This site on a DUF4440 domain-containing protein poses a problem of charge. It is rich in glutamate and aspartate, with asparagines, a few basic residues and some hydrophobic patches among them. A binder covering such a surface displaces water from polar groups and has to offer them something in return. The structures here were modelled, and every effect on binding is a prediction rather than a measurement.

Target sequence: MRFTASYLIVTSLFILASGQFACTADTQINTIPDEVAQKLKLQEQAWNAGNLERFMGEAYWTNDALMFIGSQGLTFGYDQTLANYHQSYPDPEAMGQLTFKLLQWRQLGDSHGLLVGTWHLERGGDHSNLDGHFSLTWEHRDNEWLIIADHSS

The starting binder, a helical miniprotein of 70 residues: QLGDFSEEDLALLRELVEQIEEDARAGRKSMSSETRKIYRELMASLDSKQARRVMFIVRRVQPAARRRQQ

The two are predicted to dock like this:
Amino acid sequence: MRFTASYLIVTSLFILASGQFACTADTQINTIPDEVAQKLKLQEQAWNAGNLERFMGEAYWTNDALMFIGSQGLTFGYDQTLANYHQSYPDPEAMGQLTFKLLQWRQLGDSHGLLVGTWHLERGGDHSNLDGHFSLTWEHRDNEWLIIADHSS
Amino acid sequence: QLGDFSEEDLALLRELVEQIEEDARAGRKSMSSETRKIYRELMASLDSKQARRVMFIVRRVQPAARRRQQ
């Protein structure tokens, strides 16, 4: 019967019009927790004051199992990660001025999330500016959000 | 050298060391929330040179406390 084809076309158009509900669900998942955003701001302030100890202390899990992946590969531990920052950025001229842009949060259950963003170092003198992305895995532990893994490139 | 620290900061540093040792006695492999609260408060009051000196102390206390547990 030729009538079934006409009904399928009308039904398909009706289904396309109702797809709007999927877009509203995505915005709830991507809200950056206020504490996470505040910690990134505190890290910028600490870096821009030349204070790598405070930069680390504001957000990083103080544990030997912390993972940091940078240009030198994988580092385990808070202490070694801090030591590597000092080696790579030995003075204020090497550190420059840090700016973060927070691009995307993805909630991974009640106590975990993934933050993606960019970092920029504005540097003077003989130092080139540096740019990159970060991917930060956060865990809510003991009423505090902490970075448990950092991949920066 | 510790003469460059305020009395309030020295008190926080002493409390921090005590909490690190308590974390080790409790078998913790990281700072507890109580220890982190003191650590962040202390680090927020220090300049970068003071913060590095405190971190050298903390790094020596943490390994010594963990060795006593092994």

## Q69A

The Q69A variant was predicted to outperform the starting design. Neither glutamine nor alanine at this helix 3 position made lasting contact with the target, and the only interface change was that binder Met43 left target Glu53. The contacts do not explain the gain. Q69A was carried forward.

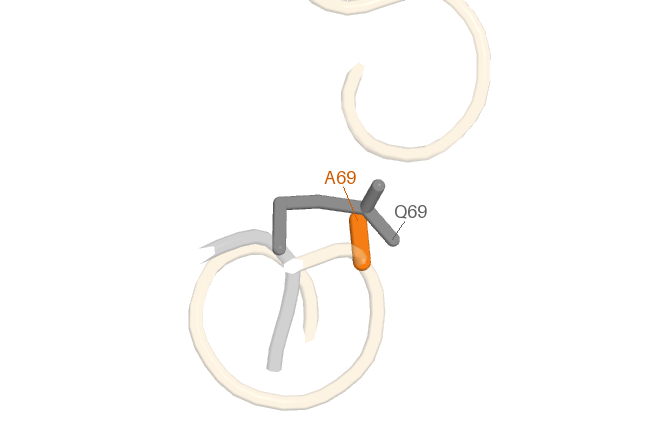
Q69A, with the old binder overlaid on the new pose and the old side chain gray and the new orange; target residues, blue in close-ups, are too distant to appear. Only one of the repeated predictions is pictured each time, with dashes for its possible hydrogen bonds; only those that persist from model to model count as bonds in the text.

## S30D/M31F/S48P/P63K

Modelled with the target, S30D/M31F/S48P/P63K seemed a stronger binder than the running best. In the loop before helix 2, Ser30 had rested against target Asn63, whereas Asp30 lay against target Trp61 and hydrogen-bonded to it, despite the like charge of target Asp142 nearby. Phe31 kept methionine's packing and backbone hydrogen bond with target Thr62. In helix 3, Pro48 met target Gly50 where serine had met Asn51, and position 63 remained out of contact.

Binder Arg28 and Arg36 also gained salt bridges to target Asp142, although Arg36 lost its bond to the target's Gly57 backbone. Binder Tyr39 moved its hydrogen bond from target Tyr78 to the Glu53 backbone. No single mutation can take the credit, and all four were carried forward.

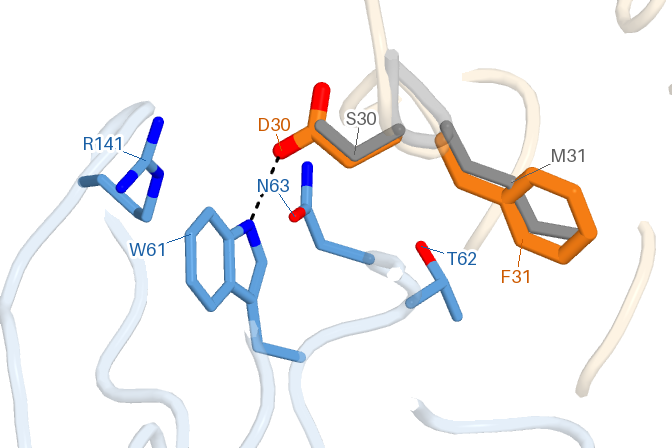
S30D and M31F beside target Trp61, Thr62, Asn63 and Arg141.

## F31I/P48G/A51T/R59E

F31I/P48G/A51T/R59E was predicted to weaken binding greatly, and no reliable complex emerged. The binder's Phe31, Pro48 and Ala51 had lain against target Thr62, Gly50 and Glu53, respectively, and its Arg59 had paired with target Asp79. Glutamate could repel that aspartate, and glycine could loosen helix 3, but the effects cannot be separated.

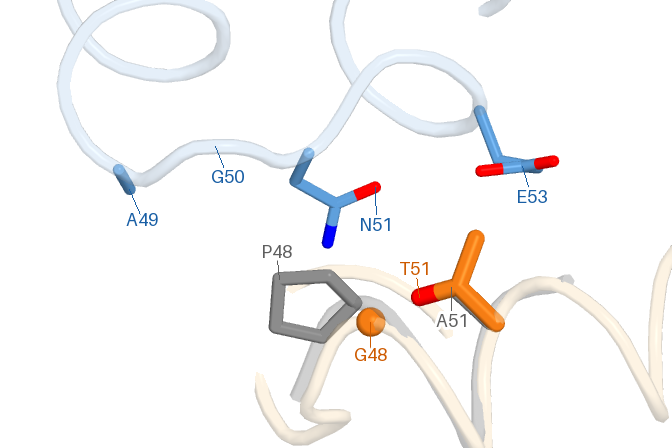
P48G and A51T overlaid on the earlier pose, near target Gly50, Asn51 and Glu53.

## M55S

M55S presumably left the binder on par with the running best. From helix 3, methionine had reached target Glu53, Tyr78 and Leu82, while serine reached only Glu53. Binder Tyr39 also lost its hydrogen bond. This hydrophobic contact looked dispensable, but Met55 stayed.

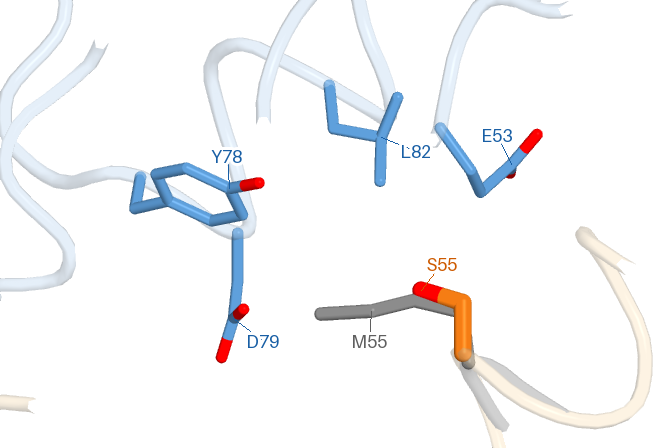
M55S with target Glu53, Tyr78, Asp79 and Leu82.

## K29D

In the K29D variant, predicted recognition of the target was far poorer than in the running best. This loop residue kept its backbone hydrogen bond to target Asn63 and added another, while binder Arg40 and Lys63 gained salt bridges to target Glu58 and Asp79. However, binder Arg36 lost its bridge to target Asp142, and binder Met43 its backbone bond to target Asn51. Those losses, or the charge reversal near an acidic surface, may have outweighed the gains.

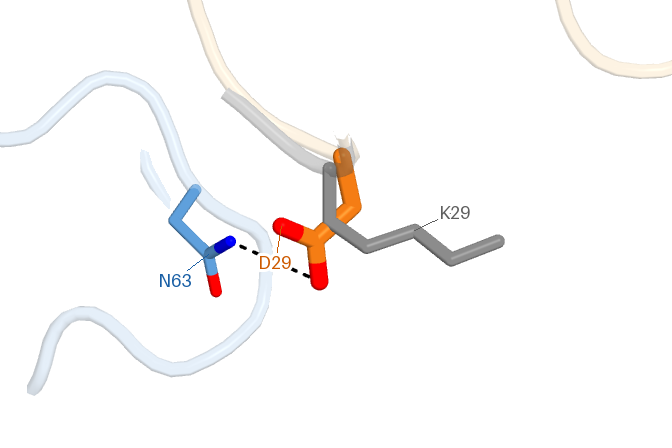
K29D beside target Asn63.

## D9S

The D9S variant's computed binding paralleled that of the running best. Neither side chain at this helix 1 position engaged the target, so the lost charge apparently mattered little. Asp9 was retained.

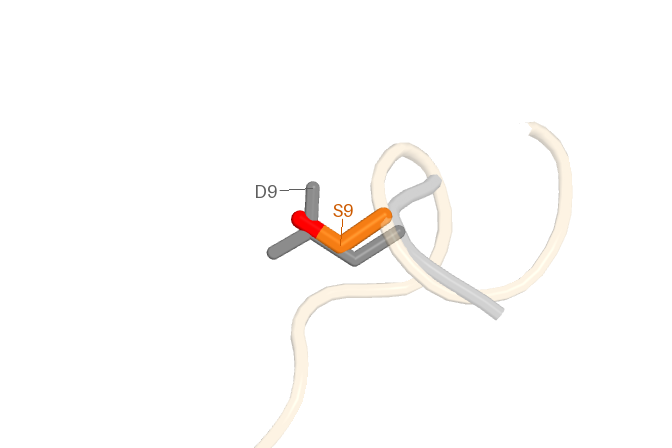
D9S, with no target residue near enough to draw.

## Q1N

In the modelled complex, Q1N seemed no different as a binder. It shortened an amide side chain at the N-terminus, which had no persistent target contact before or after. The mutation was not kept.

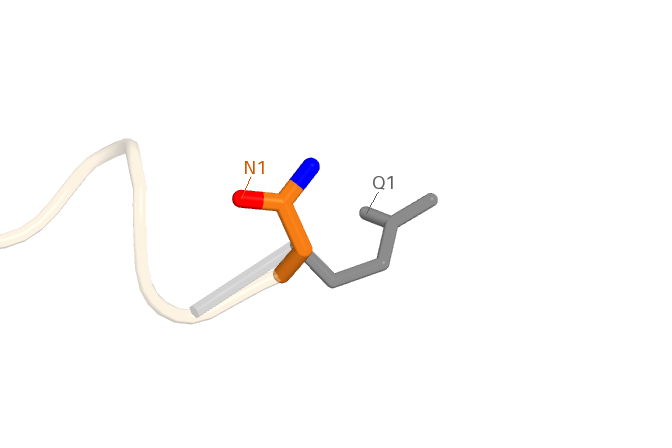
Q1N, with no target residue within drawing range.

## S33K

S33K was predicted to weaken binding sharply. Serine in helix 2 had only grazed target Asp142, and lysine merely brushed Asp142 and Asn143. A positive charge might seem suited to this spot, yet no salt bridge formed. These faint contacts leave the large loss unexplained.

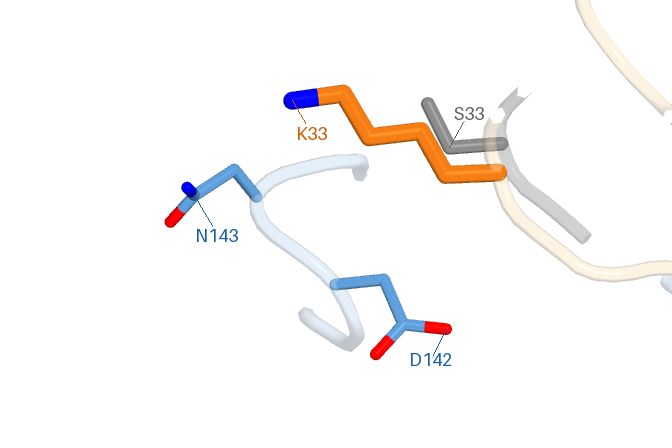
S33K near target Asp142 and Asn143.

## A51N

A51N presumably made the binder far inferior to the running best, leaving its placement uncertain. Alanine in helix 3 had sat against target Glu53. Asparagine is larger, more polar and less suited to a helix, so it may have crowded that contact or unsettled the backbone.

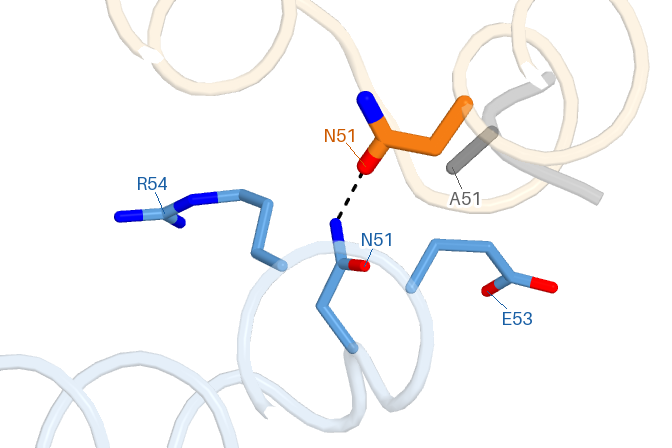
A51N with target Asn51, Glu53 and Arg54.

## R40Q

With R40Q, predicted recognition was much poorer, and no dependable pose was found. Although close to target Lys39, this helix 2 arginine had formed a salt bridge with target Glu144, leaned against Glu58 and hydrogen-bonded to the Gly57 and Glu58 backbone. Glutamine can donate hydrogen bonds, but probably lacked the reach and charge for this network.

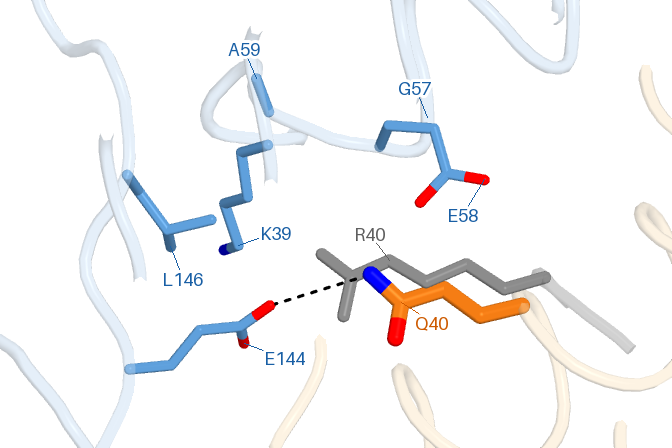
R40Q among target Lys39, Gly57, Glu58 and Glu144.

## M43F

The M43F variant was computed to match the running best. Like methionine, phenylalanine in helix 2 lay against target Glu53 and Arg54 and kept the backbone bond to target Asn51. Binder Tyr39 regained its bond to target Tyr78, while binder Arg52 left Glu53. There seemed to be room for a ring but no advantage, and Met43 stayed.

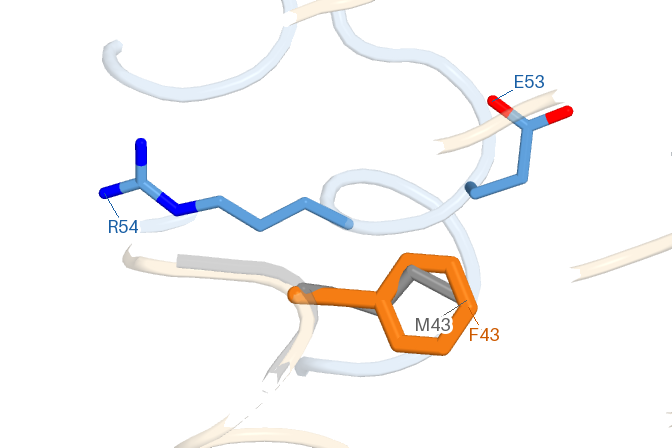
M43F against target Glu53 and Arg54.

## F31Y/S33R/R40E/A44N

F31Y/S33R/R40E/A44N appeared a much weaker binder in modelling, with no trustworthy pose. Glutamate replaced the arginine that had paired with target Glu144, a likely liability given R40Q. Bulkier residues also replaced binder Phe31, Ser33 and Ala44, which had neighboured target Thr62, Asp142 and Arg54, respectively, so the cause remained uncertain.

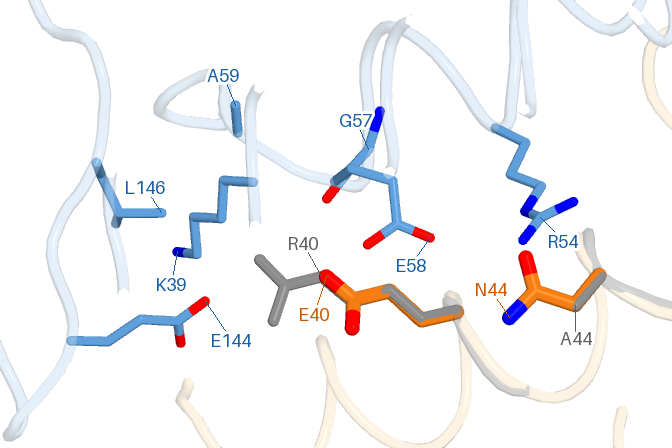
R40E and A44N overlaid on the earlier pose, near target Arg54, Glu58 and Glu144.

## D30L/S33H/R40S/P48D

D30L/S33H/R40S/P48D was predicted to weaken binding severely and gave no convincing complex. It removed the side chains that had bonded to target Trp61 and Glu144, enlarged the residue beside target Asp142, and put an acid where proline had met target Gly50. Any of these could have contributed.

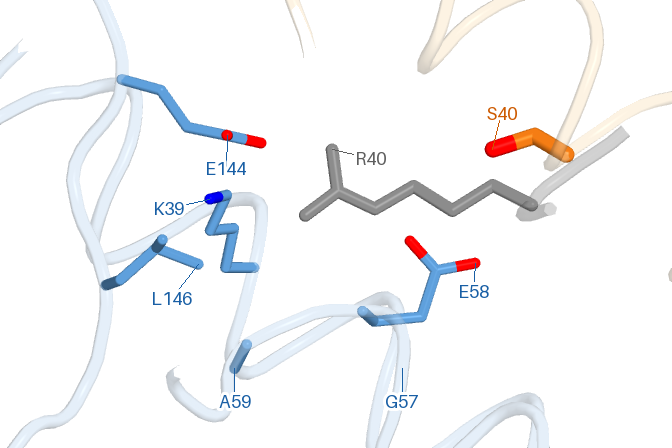
R40S with target Gly57, Glu58 and Glu144.

## D30L

D30L alone presumably left the binder far inferior to the running best, again without a reliable pose. Leucine removed the like charge near target Asp142 and might have been expected to suit target Trp61, but its side chain cannot hydrogen-bond. Since serine had also supported a complex, this loop position seems to prefer a small polar residue.

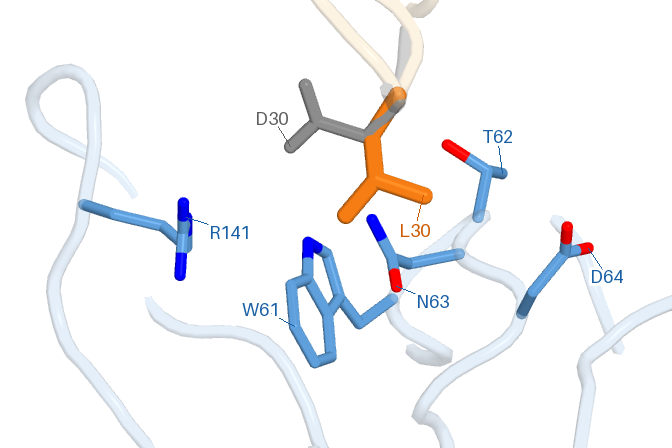
D30L overlaid on the earlier pose, near target Trp61, Thr62 and Asn63.

## M43K

In the M43K variant, predicted recognition was far poorer, and the binder could not be placed with confidence. Methionine had lain against both target Glu53 and Arg54. As phenylalanine was tolerated, the position probably needs a nonpolar group, whereas lysine would bring a partly buried charge close to that arginine.

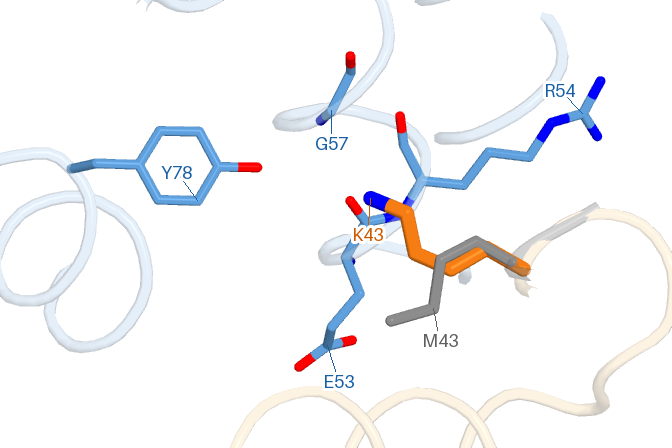
M43K overlaid on the earlier pose, near target Glu53, Arg54 and Tyr78.

## Y39F

The Y39F variant's predicted binding paralleled that of the running best. Removing this helix 2 hydroxyl ended the hydrogen bond to the target's Glu53 backbone, but the ring stayed against target Gly57. Binder Arg36 also packed less closely with target Glu144. The hydroxyl appeared optional, though Tyr39 was retained.

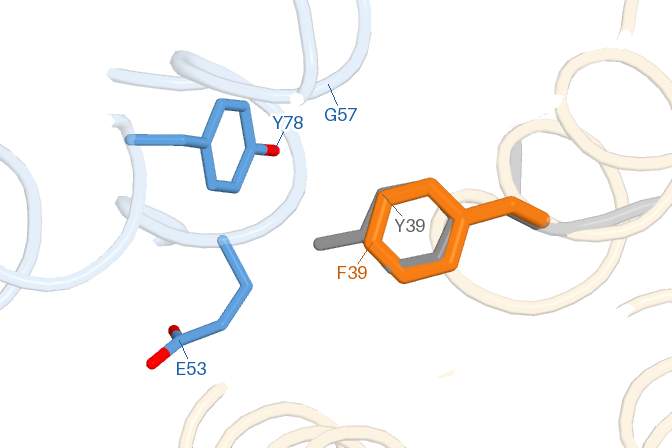
Y39F with target Glu53, Gly57 and Tyr78.

## R36E

Modelled with the target, R36E seemed a far weaker binder and found no credible pose. From helix 2, arginine had formed salt bridges with target Asp142 and Glu144 and lain along Glu144 and Leu146. Glutamate would presumably turn that attraction into repulsion.

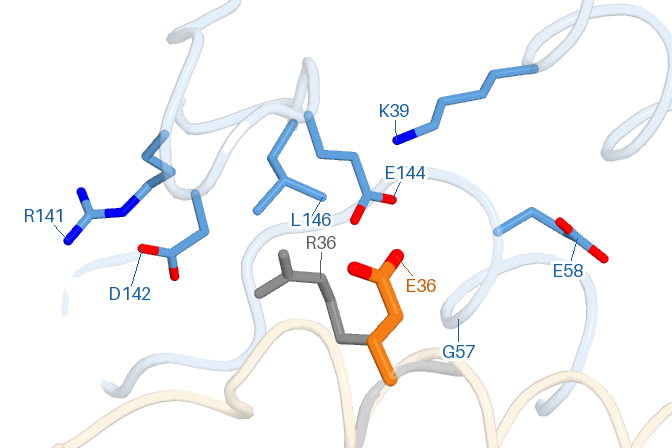
R36E overlaid on the earlier pose, near target Asp142, Glu144 and Leu146.

## What the target wants

The best design overall was S30D/M31F/S48P/P63K/Q69A, predicted to bind far better than the start, with a confidently modelled interface.

Final sequence: QLGDFSEEDLALLRELVEQIEEDARAGRKDFSSETRKIYRELMASLDPKQARRVMFIVRRVQKAARRRAQ

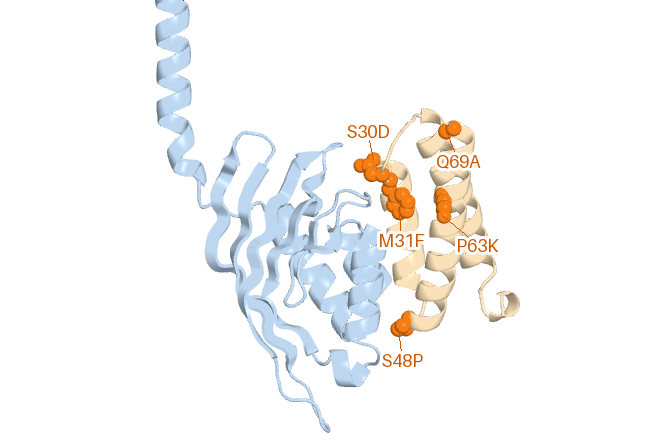
The final complex, with the target pale blue, the binder pale orange and the side chains changed from the start as orange spheres.

The predictions favor arginines at binder positions 36 and 40, facing the acidic patch of target Asp142 and Glu144. They also favor a small polar residue at 30, by target Trp61, a nonpolar one at 43, over target Glu53 and Arg54, and small side chains at 33 and 51. Binder Arg28, Arg59 and Arg66 added salt bridges, and Phe31 and Pro48 supplied packing, but none was tested alone. The binder's Tyr39 hydroxyl and the bulk of its Met55 appeared negotiable.

The changes to avoid, by these predictions, are acids at binder positions 29 and 36, loss of Arg40, leucine at 30 and asparagine at 51. Nor did positive charge suit every part of this acidic surface, since lysine at either 33 or 43 carried a heavy predicted cost.